# Side chains at the interface: a minibinder for a molybdenum ABC transporter protein

The target is the molybdenum ABC transporter ATP-binding protein from Alcaligenaceae, or possibly one domain of it.

Target sequence: MESTTPALAIAALVHESAEYADEFLYAFIQDLQAQDKNILGVIQAHPEVSFAYGSQMGIVDLSTGAYLSIAQDLGKHNTSCCLDAEAVSNASTILQAARMQSPDLLIVNRFGKLEAEGDGFADEMLEIMSEGTPMLTVVAERFLPQWREFTGGLATEIAPDSAALHQWYDQAVTKQPNA

Starting minibinder: MSIEEILDSIDLDDPDLSAGDSSFLRRLRRAARKHSGPGDRRARRRLYRLFRIFYENNPEFREFIRRRQ

Backbone model:
């Protein structure tokens, strides 16, 4: 029986808690790196769960380990984890550079409210979707309708489960057509 | 009519087209049009390939197009 649902090497790790999903994401990235896979893109570091990627809240460039700030200039605590415009611009530059390297997996830290509105990383994600590089992002359950719309129903949705992530990635790699 | 011509010509405001499909296709058409320069042909081709994948995997959309030939 032919399957039409996972036509792209694109997936969302879906959850109700970002910190919980990120634990699975970080472990998955480390597993692939232990297999000598080249993993690029951006992740969100959380002090409680991101031991390998730093102890500060922030966006981390996977190629360099460099932090990008999240709106900390005003002495306010930002509980929403929304990126300011400068952080989004810097992360978009990182994603653009990572795309050009055709990594074994490209991480985009989130698809959320900004992306659902066509802002944030939406343009980069659309370009990545067209390129065939495996891409994994993180999506809160409340944004699933917008994610499905954004991907044209062509992406895979994965619950926080290490075996499911590895199964998806193995299939995504074998399904890469020529670009 | 080629796949590329379909993306460029479809009426994205057609009430028989789902809002989700209209939104996806509007974004895709806009991206393809942004790559209109001579140095952008590979990027534009990839975006049309993404549309082809959508077309091939969406039977309701294929029927929508067939009715309007």
């Amino acid at each position: 029986m032919e399957s039409t649902t996972p036509a792209l090497a694109i997936a969302a790790l879906v959850h109700e808690s970002a910190e919980y999903a990120d634990e699975f994401l970080y472990a998955f990235i480390q597993d692939l790196q232990a297999q000598d896979k080249n993993i690029l893109g951006v992740i969100q570091a959380h002090p409680e769960v991101s031991f390998a990627y730093g102890s500060q809240m922030g966006i981390v460039d996977l190629s360099t380990g460099a932090y990008l700030s999240i709106a900390q200039d005003l002495g306010k605590h930002n509980t929403s984890c929304c990126l300011d415009a400068e952080a989004v611009s810097n992360a978009s530059t990182i994603l653009q550079a990572a795309r050009m390297q055709s990594p074994d997996l490209l991480i985009v830290n989130r698809f959320g409210k900004l992306e659902a509105e066509g802002d944030g990383f939406a343009d980069e994600m659309l370009e990545i979707m067209s390129e065939g590089t495996p891409m994994l992002t993180v999506v809160a359950e409340r944004f699933l309708p917008q994610w499905r719309e954004f991907t044209g129903g062509l992406a895979t949705e994965i619950a926080p489960d290490s075996a499911a992530l590895h199964q998806w990635y193995d299939q995504a790699v074998t399904k890469q057509p020529n670009a | 009519m080629s796949i590329e011509e379909i993306l460029d010509s479809i009426d994205l405001d057609d009430p028989d087209l789902s809002a989700g499909d209209s939104s996806f296709l509007r974004r895709l058409r806009r991206a393809a049009r942004k790559h209109s320069g001579p140095g952008d042909r590979r990027a534009r081709r990839r975006l049309y390939r993404l549309f082809r994948i959508f077309y091939e995997n969406n039977p309701e959309f294929r029927e929508f197009i067939r009715r309007r030939q």

The structures here are computed rather than measured, so every effect on binding is a prediction.

## 1. Arg27→Tyr, Leu50→Ile and Phe54→Met

Will the target be bound less tightly after Arg27→Tyr, Leu50→Ile and Phe54→Met? Yes, far less tightly, the prediction says. In the parent, the best design so far, Arg27 on helix 2 lies against target Leu126 and Phe150. On helix 3, Leu50 meets target Leu8, Met129 and Ser130, while Phe54 covers target Gly152. The candidate has no reliable bound structure, and no single change can be blamed. The starting design remains the parent.

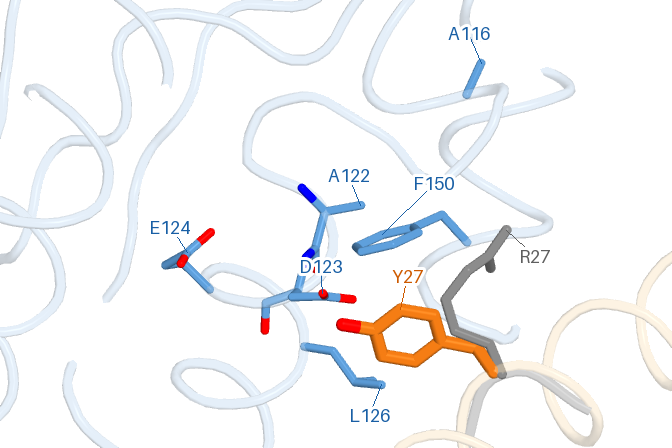
Arg27→Tyr laid onto the parent's pose near target Asp123, Leu126 and Phe150, with the old side chain gray, the new one orange and target residues blue. Each close-up shows one of several predicted models, with close polar atoms joined by dashes; the text counts only contacts that most of the models share.

## 2. Phe54→Met

What does Phe54→Met alone do to binding strength? Predicted strength falls sharply. Methionine leaves target Gly152 and only grazes Leu154, and neighboring binder contacts rearrange. Glycine has no side chain, so its exposed backbone may suit a flat ring better than a flexible chain. Phe54 stays.

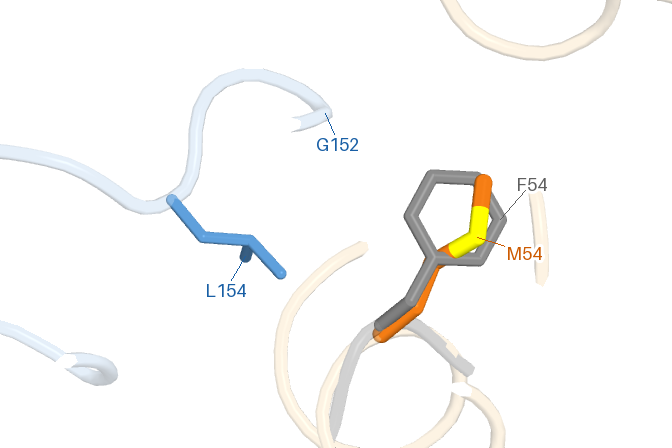
Phe54→Met beside target Gly152 and Leu154.

## 3. Asn57→Lys

Does the Asn57→Lys candidate gain or lose affinity relative to the parent? It loses a great deal of predicted affinity. Both side chains rest against target Leu154 from helix 3, so the contacts do not explain the loss. A long, charged side chain may be unwelcome beside this hydrophobic loop residue. Asn57 is kept.

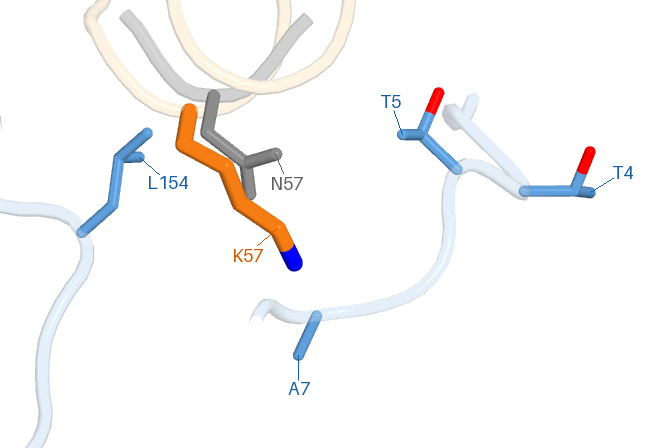
Asn57→Lys with target Thr5, Ala7 and Leu154.

## 4. Arg46→Leu

Does Arg46→Leu hurt or help binding? It is predicted to hurt badly. Arg46, on helix 3, lies along target Ser130 and forms a salt bridge with Glu131, though it also approaches the like charge of target Arg99. Leucine keeps the packing and removes both charge interactions. This polar spot plausibly favors a polar partner, and Arg46 stays.

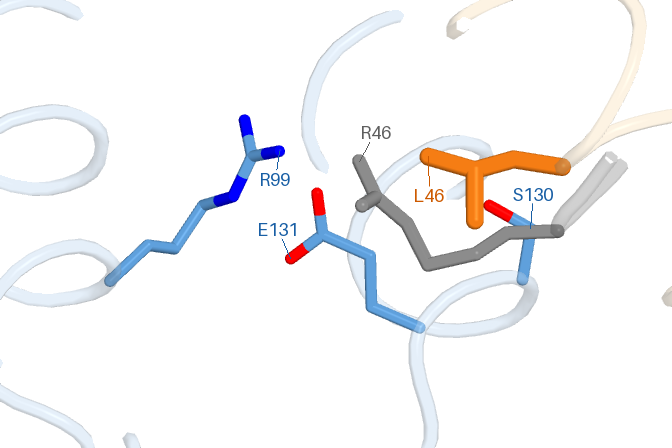
Arg46→Leu with target Arg99, Ser130 and Glu131.

## 5. Leu28→Asn, Arg45→His and Leu50→Ile

How do Leu28→Asn, Arg45→His and Leu50→Ile affect the bound state? The modeled complex is strongly destabilized. Binder position 28 only brushes the target before and after, position 45 makes no lasting contact, and Ile50 keeps leucine's partners. Binder Leu47 slips off target Ser130, but the contacts leave so large a loss unexplained. The parent stands.

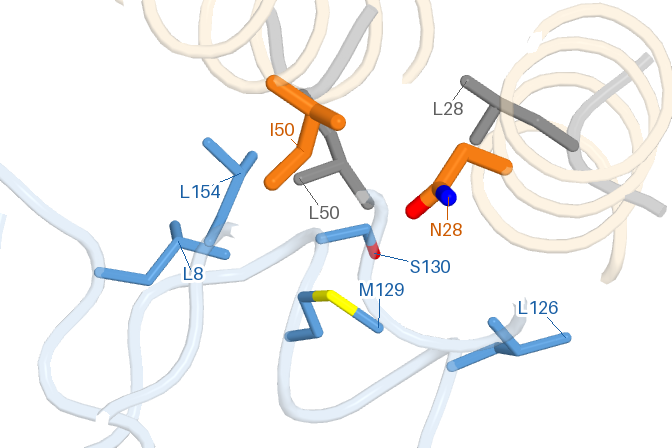
Leu50→Ile and Leu28→Asn near target Leu8, Leu126, Met129 and Ser130.

## 6. Ser23→Ala, Arg27→Glu and Ala31→Gly

Is a candidate with Ser23→Ala, Arg27→Glu and Ala31→Gly predicted to improve on the parent? No, it is a large step backward, with no dependable pose. In the parent, Ser23 grazes target Glu149, and Ala31 grazes Leu126 and Glu127. Glu27 would bring negative charge toward an acidic surface, and glycine could loosen helix 2, but these effects cannot be separated. None of the changes is kept.

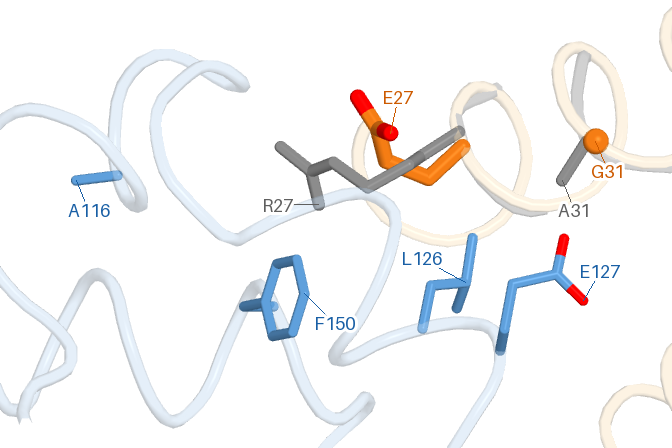
Arg27→Glu and Ala31→Gly laid onto the parent's pose near target Leu126, Glu127 and Phe150.

## 7. Arg27→Phe

Will the target be held less tightly after Arg27→Phe? Yes, predicted binding is much weaker. The ring keeps arginine's contacts with target Leu126 and Phe150 and adds Gly118, but binder His35, in the loop after helix 2, loses its hydrogen bond to target Glu127. A rigid ring may shift how the helix sits, so extra contact need not mean a better fit. The parent is unchanged.

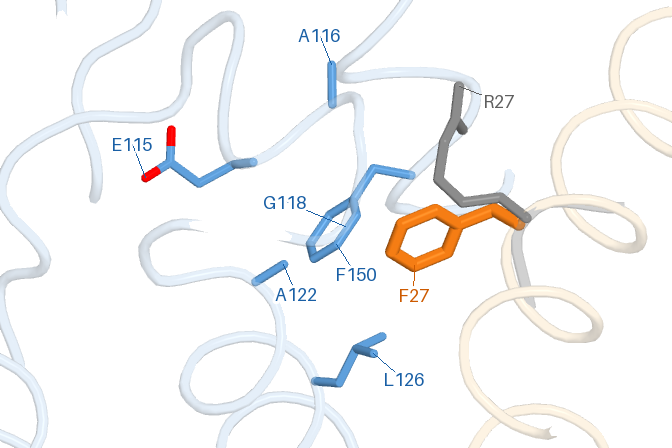
Arg27→Phe near target Gly118, Leu126 and Phe150, with the old binder laid onto the new pose.

## 8. Leu50→Phe

What is the impact of Leu50→Phe on binding strength? Predicted strength decreases. Phenylalanine still meets target Leu8 and Met129, and it reaches Leu126 and Leu154 while giving up Ser130. The chemistry suits this hydrophobic patch, so size or shape is the likelier problem. Leu50 stays.

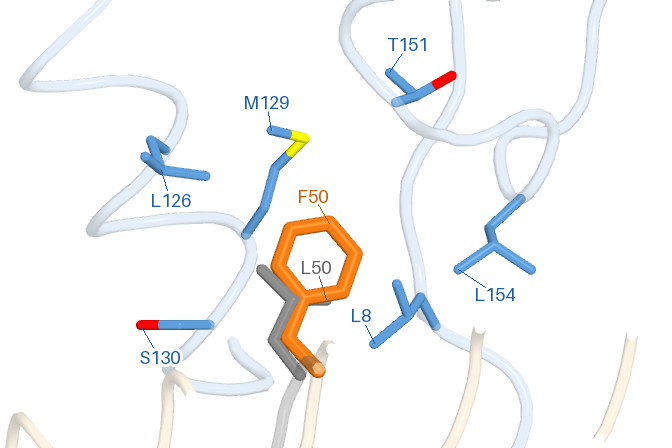
Leu50→Phe among target Leu8, Leu126, Met129, Ser130 and Leu154.

## 9. Ser23→Asn, Arg46→Phe and Phe54→Asn

Is affinity gained or lost with Ser23→Asn, Arg46→Phe and Phe54→Asn? Much predicted affinity is lost, and the complex cannot be modeled with confidence. The candidate removes both the ring over target Gly152 and the polar partner of target Glu131. Each resembles an earlier costly change, though their shares here are unknown. The parent stands.

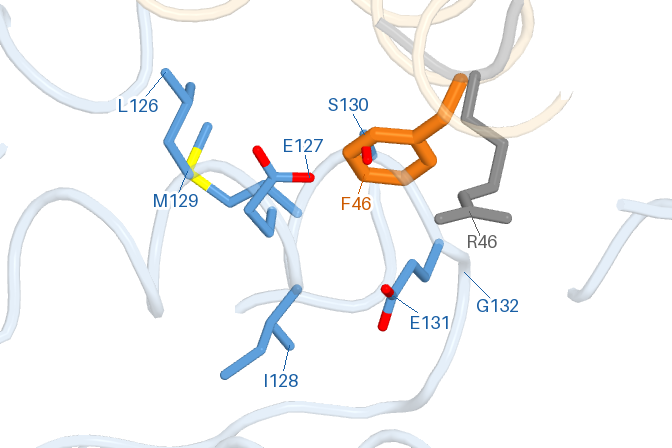
Arg46→Phe laid onto the parent's pose near target Glu127, Ser130 and Glu131.

## 10. Leu50→Glu

Does Leu50→Glu help or hurt? It hurts severely in the prediction, leaving no trustworthy pose. A carboxylate in leucine's place would have to shed water beside target Leu8 and Met129, which offer no compensating charge. Together with the phenylalanine result, this suggests a need for a medium-sized hydrophobic side chain. Leu50 is retained.

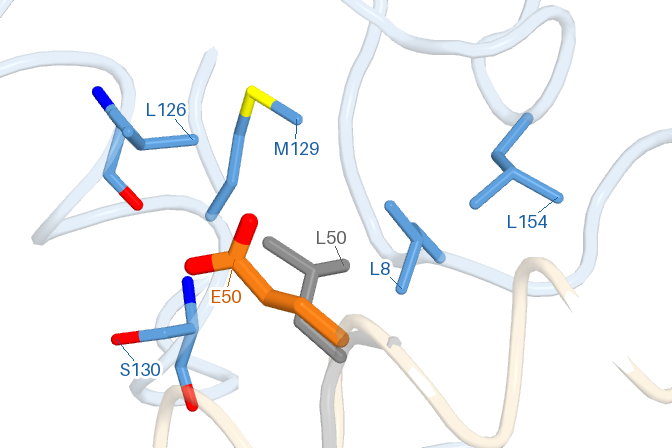
Leu50→Glu laid onto the parent's pose near target Leu8, Met129 and Ser130.

## 11. Phe24→Leu, Arg27→His and Arg49→Ile

What becomes of the bound state with Phe24→Leu, Arg27→His and Arg49→Ile? It is predicted to be greatly destabilized, and the binder's placement becomes uncertain. The parent's Phe24 spreads from helix 2 across target Phe150, Thr151 and Gly152, whereas Arg49 on helix 3 only skims Ser130. Losing that broad ring could matter, as could placing a ring at position 27, but neither is isolated. All three changes are dropped.

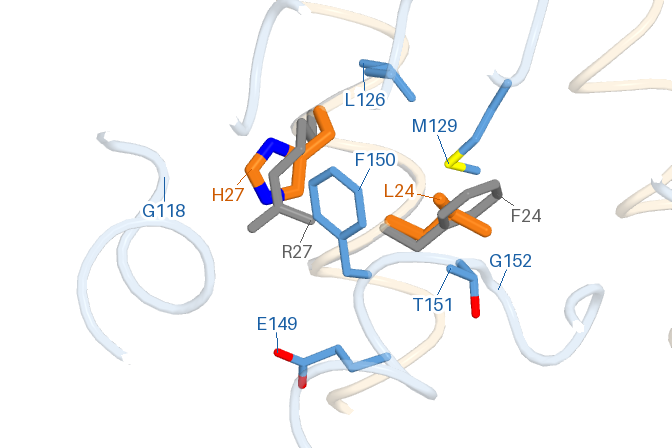
Arg27→His and Phe24→Leu laid onto the parent's pose near target Leu126, Phe150, Thr151 and Gly152.

## 12. Ser23→Asn, Leu28→Glu and Arg49→Leu

Should we expect Ser23→Asn, Leu28→Glu and Arg49→Leu to be an improvement? No, the prediction is far poorer and yields no convincing pose. All three original residues touch the target only lightly, so lost contacts explain little. Glu28 might be uncomfortable near target Leu126 or disturb the binder's own packing. The parent is kept.

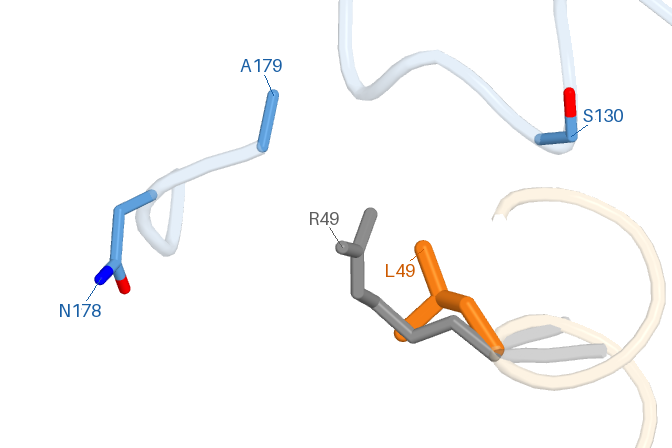
Arg49→Leu laid onto the parent's pose near target Ser130 and Ala179.

## 13. Ser23→Thr, Ala43→Met and Ile53→Ala

Will binding be less tight after Ser23→Thr, Ala43→Met and Ile53→Ala? Yes, it is predicted to weaken. On helix 3, Met43 reaches target Glu127 and Glu131, where alanine made no lasting contact. However, Ala53 scarcely reaches target Leu8 and Leu154, which isoleucine packed against, and Thr23 loses touch with Glu149. The losses may outweigh the gain, and the whole set is discarded.

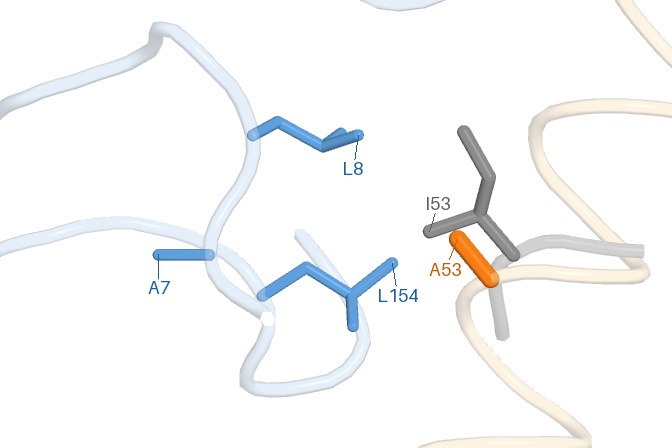
Ile53→Ala beside target Ala7, Leu8 and Leu154.

## 14. Ile53→Tyr

How does Ile53→Tyr affect binding strength? Predicted strength drops steeply, and no reliable pose emerges. Isoleucine fits against the target's loop residues Leu8 and Leu154, where a long, rigid tyrosine may simply lack room. Ile53 stays.

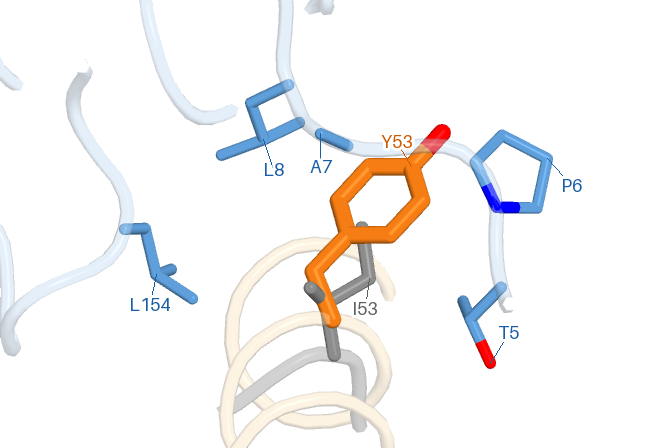
Ile53→Tyr laid onto the parent's pose near target Pro6, Leu8 and Leu154.

## 15. Ser23→Val, Ala31→Val and Ala43→Met

Does a candidate with Ser23→Val, Ala31→Val and Ala43→Met gain or lose affinity? It gains predicted affinity. Val23 now packs against target Glu149, Val31 against Asp123, Leu126 and Glu127, and Met43 against Glu127. Even acidic residues offer carbon atoms to lean on, and the larger side chains seem to fill gaps left by serine and alanine.

Binder Arg27 also gains a hydrogen bond to the backbone of target Gly118 and a salt bridge with Asp123, while binder Arg46 is no longer close to target Arg99. The credit belongs to the set, and this candidate becomes the parent.

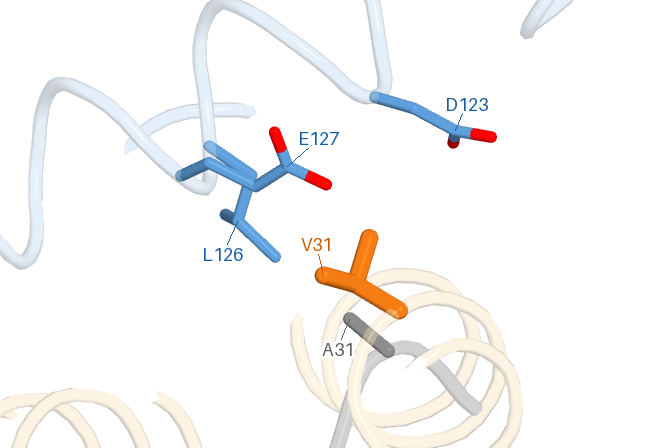
Ala31→Val against target Asp123, Leu126 and Glu127.

## 16. Arg27→Asn

Does Arg27→Asn hurt or help the new parent? It is predicted to help. Asparagine keeps only the contact with target Phe150, giving up Leu126, the Gly118 hydrogen bond and the Asp123 salt bridge. Binder Arg30 now settles against Gly118 and, in this design, also pairs with Asp123. A compact, neutral residue may leave room for that neighbor, which a ring might not, although asparagine is tried only in this parent. The change is carried forward.

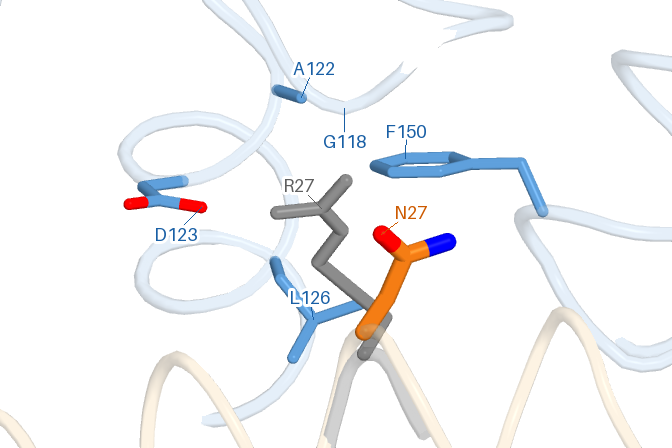
Arg27→Asn with target Gly118, Asp123, Leu126 and Phe150.

## 17. Arg46→His, Arg49→Leu and Ile53→Gln

How would you characterize the effect of Arg46→His, Arg49→Leu and Ile53→Gln on the bound state? Its predicted stability is about the same. His46 still lies on target Ser130 and Glu131, without the salt bridge. Leu49 loses arginine's contact with target Ala179, and Gln53 only brushes Leu8 and Leu154. The contacts do not explain this tolerance, but the salt bridge appears dispensable in this combination, perhaps because histidine remains polar. The parent is kept.

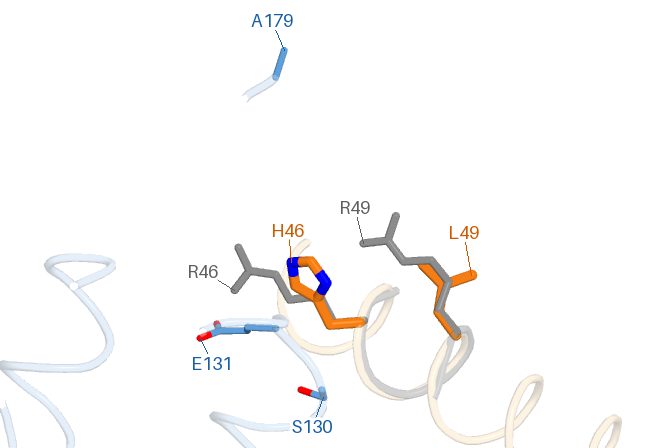
Arg46→His and Arg49→Leu near target Ser130, Glu131 and Ala179.

## What the predictions favor

The best design is candidate 16, carrying Ser23→Val, Arg27→Asn, Ala31→Val and Ala43→Met. Its interface is modeled with confidence, and it is predicted to bind far better than the start.

Final minibinder: MSIEEILDSIDLDDPDLSAGDSVFLRNLRRVARKHSGPGDRRMRRRLYRLFRIFYENNPEFREFIRRRQ

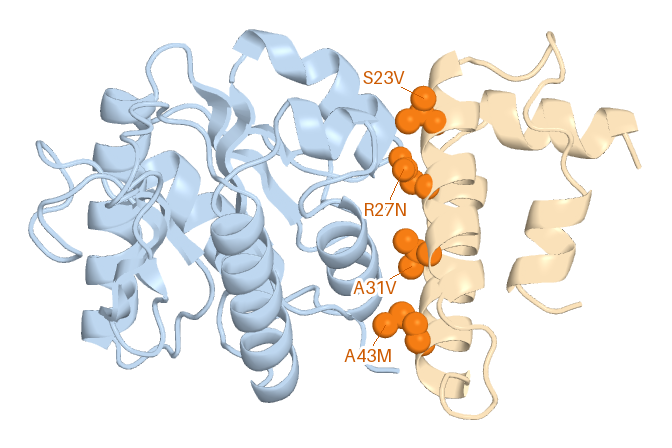
The whole final complex, with the target pale blue, the binder pale orange and side chains that differ from the start as orange spheres.

At the center, the predictions favor leucine at binder position 50, against target Leu8, Leu126, Met129 and Ser130. Beside it, Ile53 and the small, neutral Asn57 meet target Leu154, although glutamine at 53 is tolerated in one combination. The flat rings of Phe24 and Phe54 cover target Gly152, with the clearer evidence for Phe54.

Along the acidic edge, binder Arg30 and Lys34 pair with target Asp123, and His35 hydrogen-bonds to Glu127, though none of these is varied. The predictions favor a polar residue at 46, a compact amide at 27, and Val23, Val31 and Met43 together for added packing. They disfavor aromatic rings at 27, 50 and 53, negative charge at 50, lysine at 57, a purely hydrophobic residue at 46, and loss of the ring at 54.